A phenylalanine on one of the target's helices sits amid leucine, isoleucine and valine side chains, forming a hydrophobic patch bordered by glutamates and arginines. The target is a polyhydroxyalkanoic acid system family protein from Candidatus Accumulibacter, and the binder is a helical, 64-residue minibinder. All structures and binding effects here are model predictions, and experiments might show otherwise.

Target sequence: MSDIIIRRQHGKSLAEARASAEHMAAELKEEFDLDYIWIGNVMRFKRPGVAGELSVNDQTVALNIRLGLLLFALKPAIEREIHRFFDENFPS

Starting binder: SEEEERAFKLFKEAIKKAKSPEEARDLFSQFLVAFKIFRRENGKGEKLEEEFEEVYRAFLKALA

Predicted structure:
């Protein structure tokens, strides 16, 4: 179903985890023009060739991304960059 | 890189085959994701910019 899945225990409060997710989303919007909205504790994003969700609860943060056919051909490169953004905002 | 060259060729050919200006714009928007990813990984350079220009020219032709 999803092409890229990242799940991590965040070790923060829900509010802090939500703020980290918002910071990452703002960086992605600036860099890739990736608009997002929050519906409760789930962030949804969609643009040509990329769609997905980021969910936050008291313990975990989870990112699910679906790629269009052409961008799927670059999945390894896209996944590397997504991990970099994720690691910066949710360090282990 | 081989990965970069393959990706840019795929987008260029897809844009050339676009059946409408709307499809061409959608494909070019997706190409911009690929371009920015490779720019982040490989840095700026004449080679990357030349590859971008080739795709951009195909896009402009698809709009005409």
């Amino acid at each position: 179903m999803s092409d890229i899945i990242i799940r991590r225990q965040h070790g923060k409060s829900l509010a802090e985890a939500r703020a980290s997710a918002e910071h990452m989303a703002a960086e992605l919007k600036e860099e890739f023009d990736l608009d997002y909205i929050w519906i409760g504790n789930v962030m949804r994003f969609k643009r040509p060739g990329v769609a997905g969700e980021l969910s936050v609860n008291d313990q975990t943060v989870a990112l699910n991304i679906r790629l269009g056919l052409l961008l799927f051909a670059l999945k390894p490169a896209i996944e590397r960059e997504i991990h970099r953004f994720f690691d910066e905002n949710f360090p282990s | 890189s081989e990965e970069e060259e393959r990706a840019f060729k795929l987008f260029k050919e897809a844009i050339k085959k676009a059946k409408s200006p709307e499809e061409a714009r959608d494909l070019f928007s997706q190409f911009l994701v690929a371009f920015k990813i490779f720019r982040r990984e490989n840095g700026k350079g004449e080679k990357l910019e030349e590859e971008f220009e080739e795709v951009y020219r195909a896009f402009l032709k698809a709009l005409a």

The binder's second helix supplies most of the interface, while its first rests against target Leu70, Leu71 and Leu74. Every mutation is in the binder. Each variant is built on and compared with the reference, the best design so far, initially the starting binder.

Q: Asp26 grazes target Pro48, and Val33 lies against target Arg47 and Leu71. What follows from Asp26 to Ser with Val33 to Tyr?

A: Predicted binding is greatly reduced. Ser26 still grazes Pro48, and Tyr33 adds target Phe32, Val50 and Ile78. Burying a hydroxyl there may be costly, though the two mutations' effects cannot be separated.

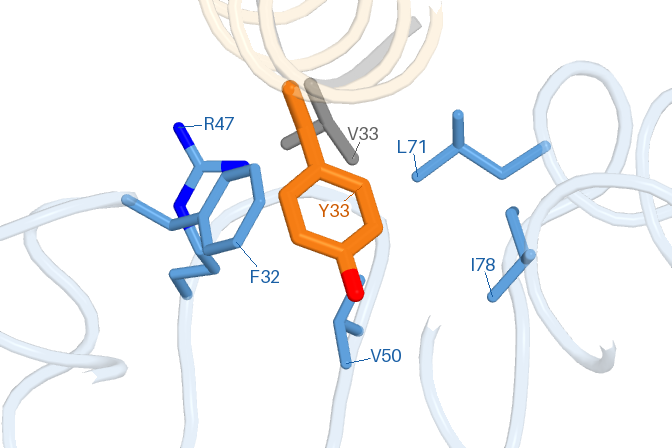
Val33 to Tyr, with the old side chain gray, the new one orange, and target Phe32, Arg47, Val50, Leu71 and Ile78 blue. The close-ups each come from a single predicted structure, whose polar contacts are dashed; a bond that most other predictions lack is treated as absent in the text.

Q: What about Val33 to Phe alone, starting from the same contacts with target Arg47 and Leu71?

A: Predicted affinity increases, and this variant becomes the reference. Phe33 keeps both contacts and adds target Phe32, Val50 and Ile78. The ring probably fills hydrophobic space beyond valine's reach without burying a polar group.

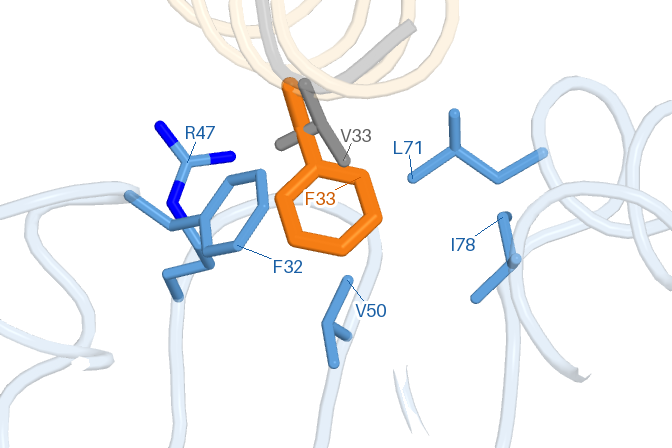
Val33 to Phe among target Phe32, Arg47, Val50, Leu71 and Ile78.

Q: In this reference, Glu3 on the first helix only brushes target Ala73, Leu74, Ala77 and Arg80. How does Glu3 to Leu fare?

A: Predicted binding is essentially unchanged, so Glu3 stays. Leu3 skims Ala73 and Ala77, apparently too peripheral to bury much surface.

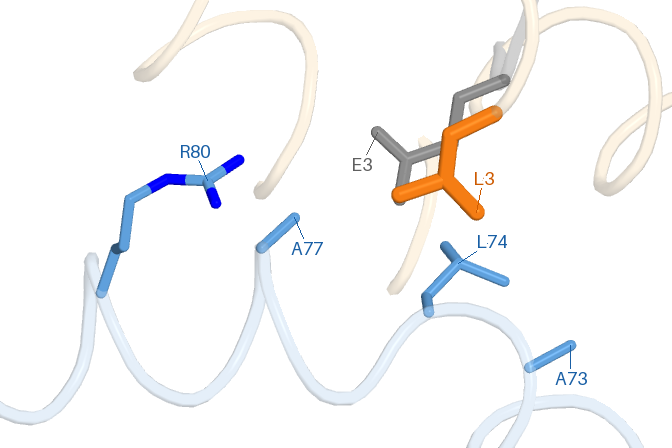
Glu3 to Leu near target Ala73, Leu74, Ala77 and Arg80.

Q: Gln30, on the second helix, rests on target loop residues Pro48 and Gly49. What happens when Gln30 to Glu accompanies a mutation of the peripheral Glu3 to Phe?

A: The variant is predicted to bind much more weakly. Phe3 meets target Leu74, and Glu30 hydrogen bonds to the backbone of target Leu69, Leu70 and Leu71. However, binder Ala7, Phe11 and Phe33 each lose a hydrophobic contact, which may outweigh those gains.

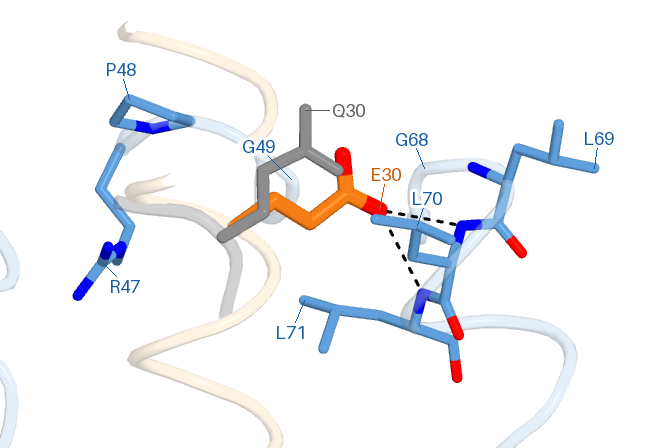
Gln30 to Glu beside target Arg47 through Gly49 and Gly68 through Leu71.

Q: Phe38, on the second helix, leans on target Leu74. What does Phe38 to Leu do?

A: Predicted affinity decreases sharply. Leu38 still meets Leu74, while contacts shift around binder Arg40 and Glu41. These modest differences do not explain so large a loss.

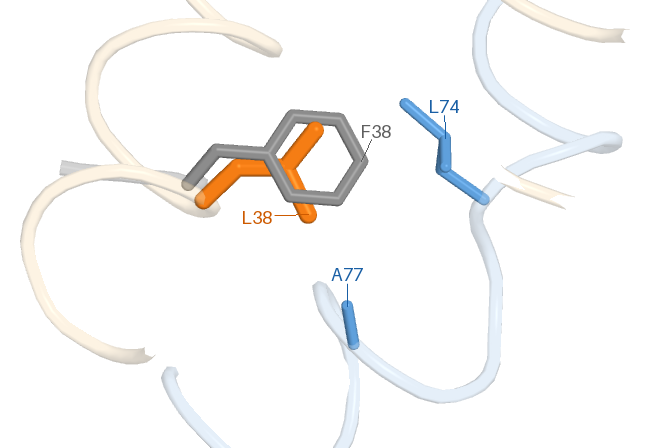
Phe38 to Leu beside target Leu74 and Ala77.

Q: Ala7, on the first helix, touches target Leu74. Glu41, on the second, contacts target Ala77 and Glu81 and forms a salt bridge with target Arg80. What comes of Ala7 to Leu with Glu41 to Gln?

A: This is expected to be a much weaker binder. Leu7 keeps Leu74, and Gln41 lies against target Glu81 and Arg84 without the salt bridge. Binder Phe11, Gln30 and Phe33 lose contacts, suggesting that the binder sits differently.

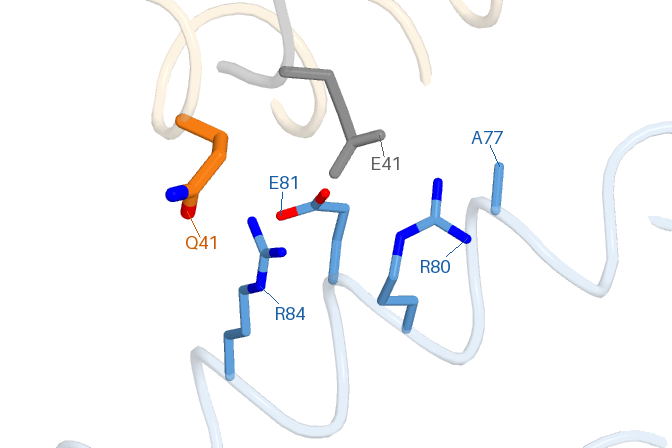
Glu41 to Gln near target Ala77, Arg80, Glu81 and Arg84.

Q: Ile37, on the second helix, nestles among target Phe32, Ala77, Ile78 and Glu81. What if Ile37 to Leu is paired with Glu41 to Gln, at the bridge to target Arg80?

A: Predicted binding is reduced. Leu37 keeps the same neighbours, while Gln41 trades the salt bridge for a hydrogen bond to the backbone of target Ala77. Either the lost charge or the altered branching could be responsible.

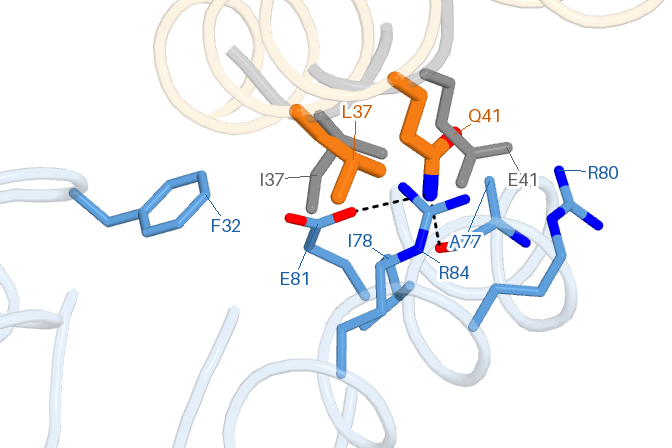
Ile37 to Leu and Glu41 to Gln with target Phe32, Ala77, Ile78, Arg80, Glu81 and Arg84.

Q: Glu22, on the second helix, has no lasting contact with the target. What is the effect of Glu22 to Lys?

A: Predicted affinity stays about level, and the reference stands. Lys22 makes no steady contact either, presumably leaving the reversed charge too distant to matter.

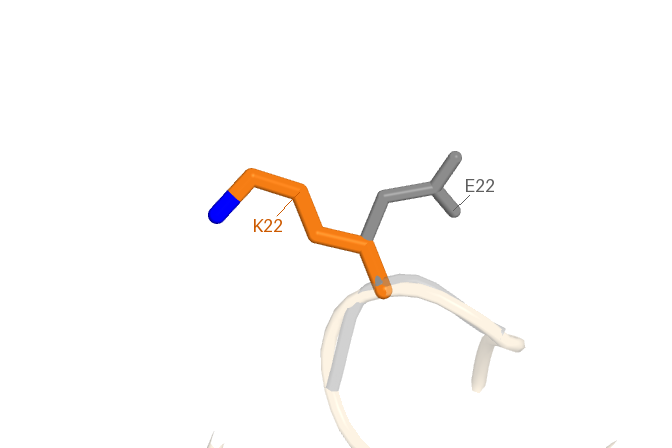
Glu22 to Lys, with no target residue close enough to draw.

Q: Asp26 lightly touches target Pro48, and Phe38 rests on target Leu74. How does Asp26 to Trp with Phe38 to Glu turn out?

A: The variant is predicted to bind more tightly, and both mutations join Phe33 in the reference. Trp26 lies against Pro48, Glu38 only skims target Leu74 and Ala77, and binder Arg40 gains a salt bridge with target Glu31. Aromatic rings pair well with proline, a plausible contribution, but neither mutation is tested alone.

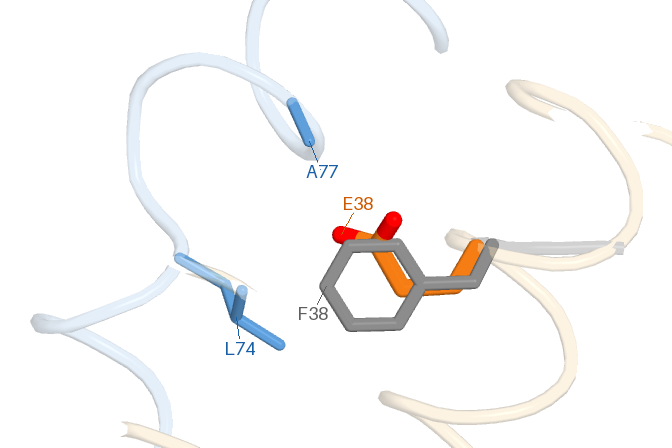
Phe38 to Glu beside target Leu74 and Ala77.

Q: Ile37 still contacts target Phe32, Ala77, Ile78 and Glu81, and Glu41 still pairs with target Arg80. What do Ile37 to Leu and Glu41 to Gln do to this reference?

A: Predicted binding is greatly reduced. Leu37 retains those neighbours, and Gln41 hydrogen bonds to Glu81 and the Ala77 backbone. These bonds may be poor substitutes for the salt bridge, or leucine may fit less well.

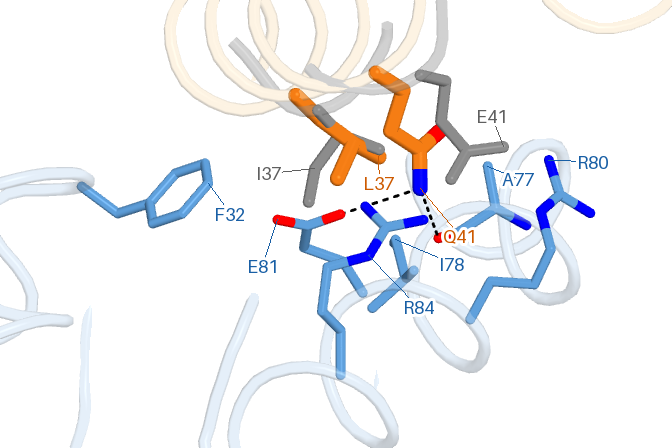
Ile37 to Leu and Glu41 to Gln near target Phe32, Ala77, Ile78, Arg80, Glu81 and Arg84.

Q: With Ile37 in those same surroundings, what results from Ile37 to Val?

A: Predicted binding is about the same, and Ile37 is kept. Val37 loses target Glu81 but holds Phe32, Ala77 and Ile78, suggesting that a smaller beta-branched side chain covers the essential surface.

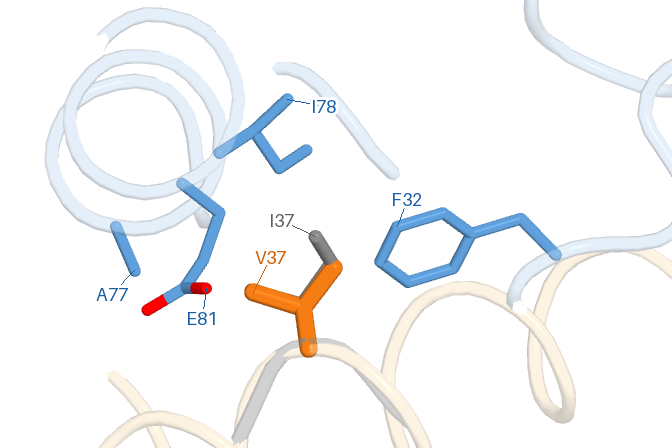
Ile37 to Val among target Phe32, Ala77, Ile78 and Glu81.

Q: Ala7 sits against target Leu74. How does Ala7 to Ile compare?

A: Predicted affinity decreases steeply, and the binder cannot be placed reliably on the target. There may be room for little more than a methyl group here.

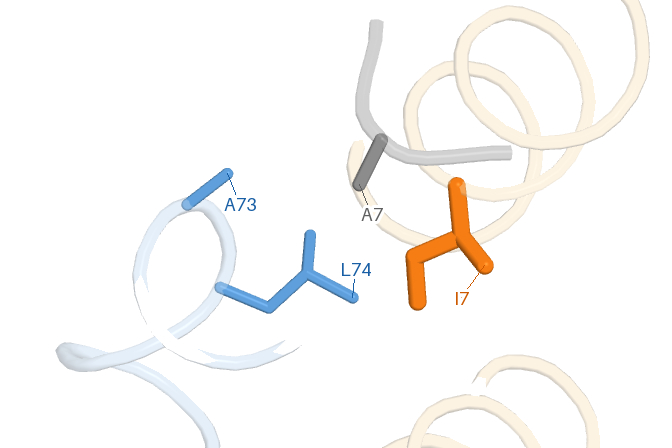
Ala7 to Ile near target Ala73 and Leu74.

Q: What about Ile37 to Tyr, where the isoleucine meets target Phe32, Ala77, Ile78 and Glu81?

A: The variant is expected to be a far weaker binder. No dependable bound arrangement emerges, perhaps because the ring is too large for this space.

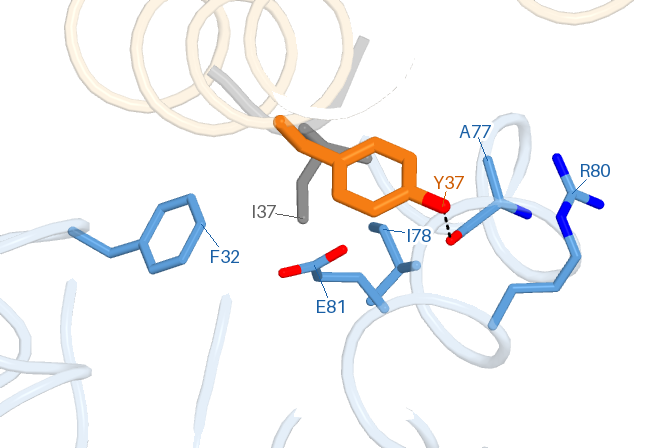
Ile37 to Tyr with target Phe32, Ala77, Ile78, Arg80 and Glu81.

Q: Ala34, on the second helix, just reaches target Leu71 and Leu74. What does Ala34 to Tyr bring?

A: Predicted binding is strongly reduced. Tyr34 and binder Phe11 now press on Leu74, while Glu41 leaves target Ala77. Crowding is possible, but the contacts give no clear explanation.

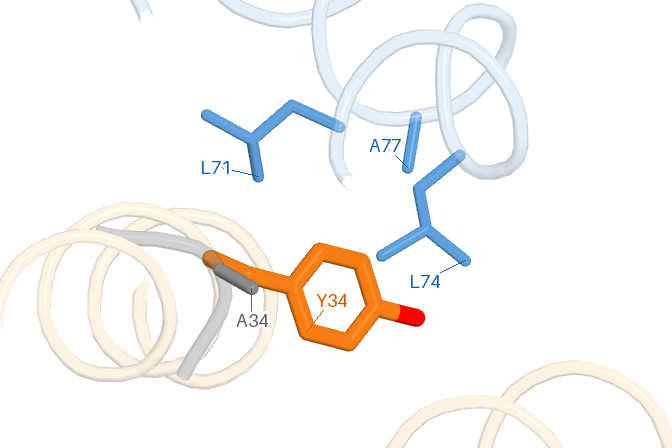
Ala34 to Tyr beside target Leu71, Leu74 and Ala77.

Q: With Ala7 on target Leu74 and Glu41 bridging to target Arg80, how does the current reference respond to Ala7 to Leu plus Glu41 to Gln?

A: The variant is predicted to bind far more weakly, and its placement is too uncertain to assign contacts. Extra bulk at position 7 and lost charge at position 41 could both contribute.

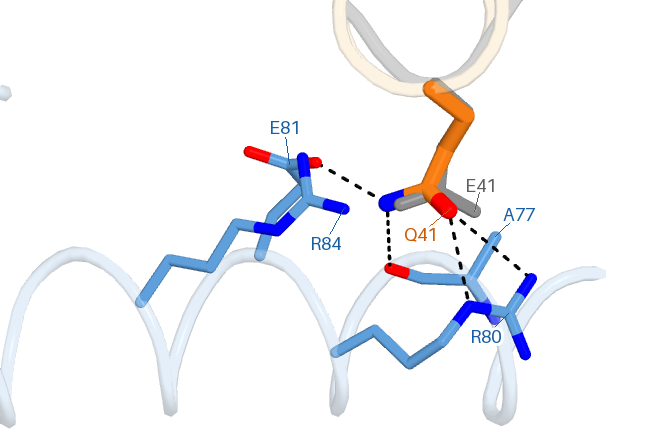
Glu41 to Gln with target Ala77, Arg80, Glu81 and Arg84.

Q: Ile37 touches target Glu81 as well as Phe32, Ala77 and Ile78. What happens with Ile37 to Lys?

A: Predicted affinity decreases greatly, with no reliable bound structure. Burying a charge among hydrophobic residues probably costs more than pairing with Glu81 could repay.

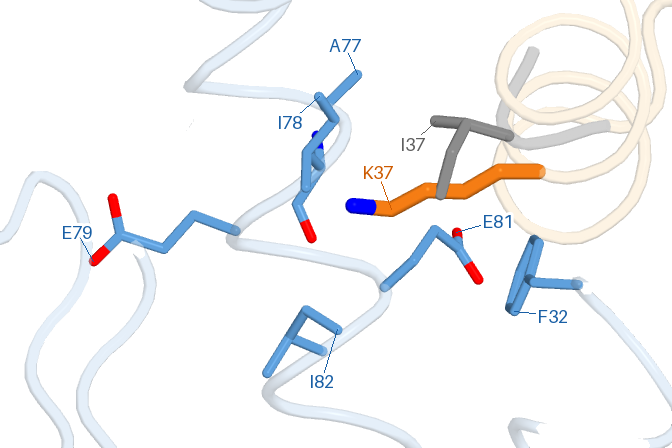
Ile37 to Lys, overlaid on the reference's pose, with target Phe32, Ala77, Ile78, Glu79, Glu81 and Ile82.

Q: Phe33 contacts target Phe32, Arg47, Val50, Leu71 and Ile78, while Glu41 pairs with target Arg80. What follows from Phe33 to Tyr with Glu41 to Gln?

A: Predicted binding is sharply reduced. Tyr33 retains only Arg47, Gln41 hydrogen bonds to target Glu81 and the Ala77 backbone, and binder Ser29 loses a hydrogen bond to Arg47. The hydroxyl may suit the patch poorly, although the salt bridge is lost too.

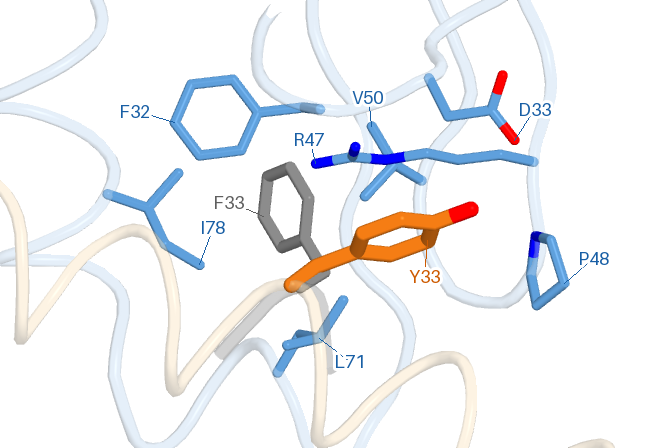
Phe33 to Tyr with target Phe32, Asp33, Arg47, Pro48, Val50, Leu71 and Ile78.

Q: Glu4, on the first helix, brushes target Leu74. How does Glu4 to Asp fare?

A: Predicted binding is practically unchanged, and Glu4 stays. Asp4 keeps the charge and the glancing contact, which probably explains the similarity.

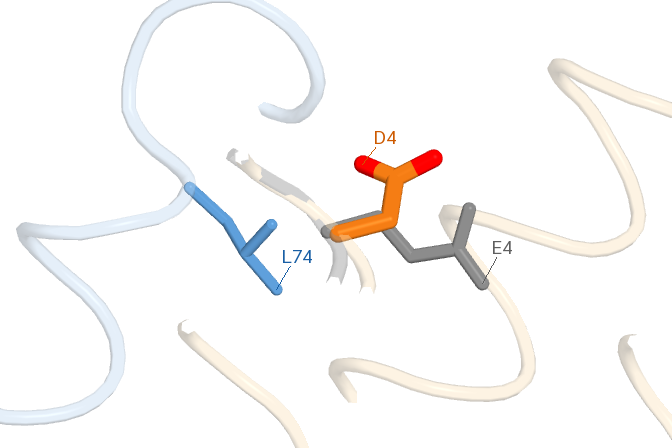
Glu4 to Asp near target Leu74.

The best design overall carries Asp26 to Trp, Val33 to Phe and Phe38 to Glu. It is predicted to bind far more tightly than the starting binder, with a confidently modelled interface.

Final binder: SEEEERAFKLFKEAIKKAKSPEEARWLFSQFLFAFKIERRENGKGEKLEEEFEEVYRAFLKALA

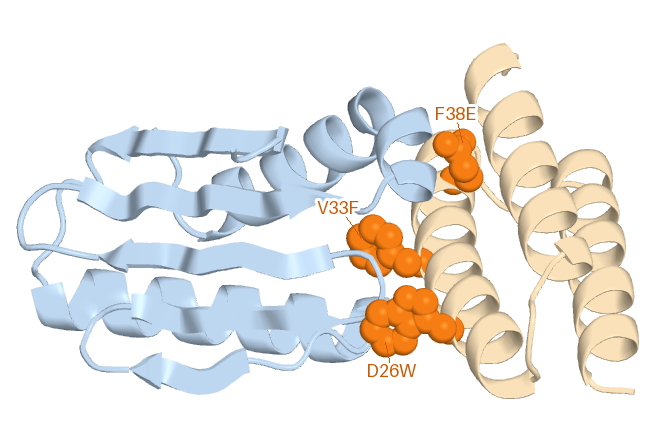
The final complex, with the target pale blue, the binder pale orange and the mutated side chains as orange spheres.

For this target, the predictions favor a closely fitted hydrophobic centre: phenylalanine at binder position 33, reaching target Phe32, Val50, Leu71 and Ile78, and isoleucine or valine at 37. On the first helix, they favor a small Ala7 against target Leu74, with Phe11 covering target Leu70 and Leu71.

Around that centre, binder Ser29 hydrogen bonds to target Arg47, Gln30 rests on the target's loop, Arg40 pairs with target Glu31 and Glu81, and Glu41 pairs with target Arg80. Trp26, lying on target Pro48, is favored together with Glu38.

The predictions disfavor bulk at positions 7 and 34, tyrosine or lysine at 37, and leucine at 38. Tyrosine at 33 and glutamine at 41 also look best avoided, though each appears only alongside other mutations.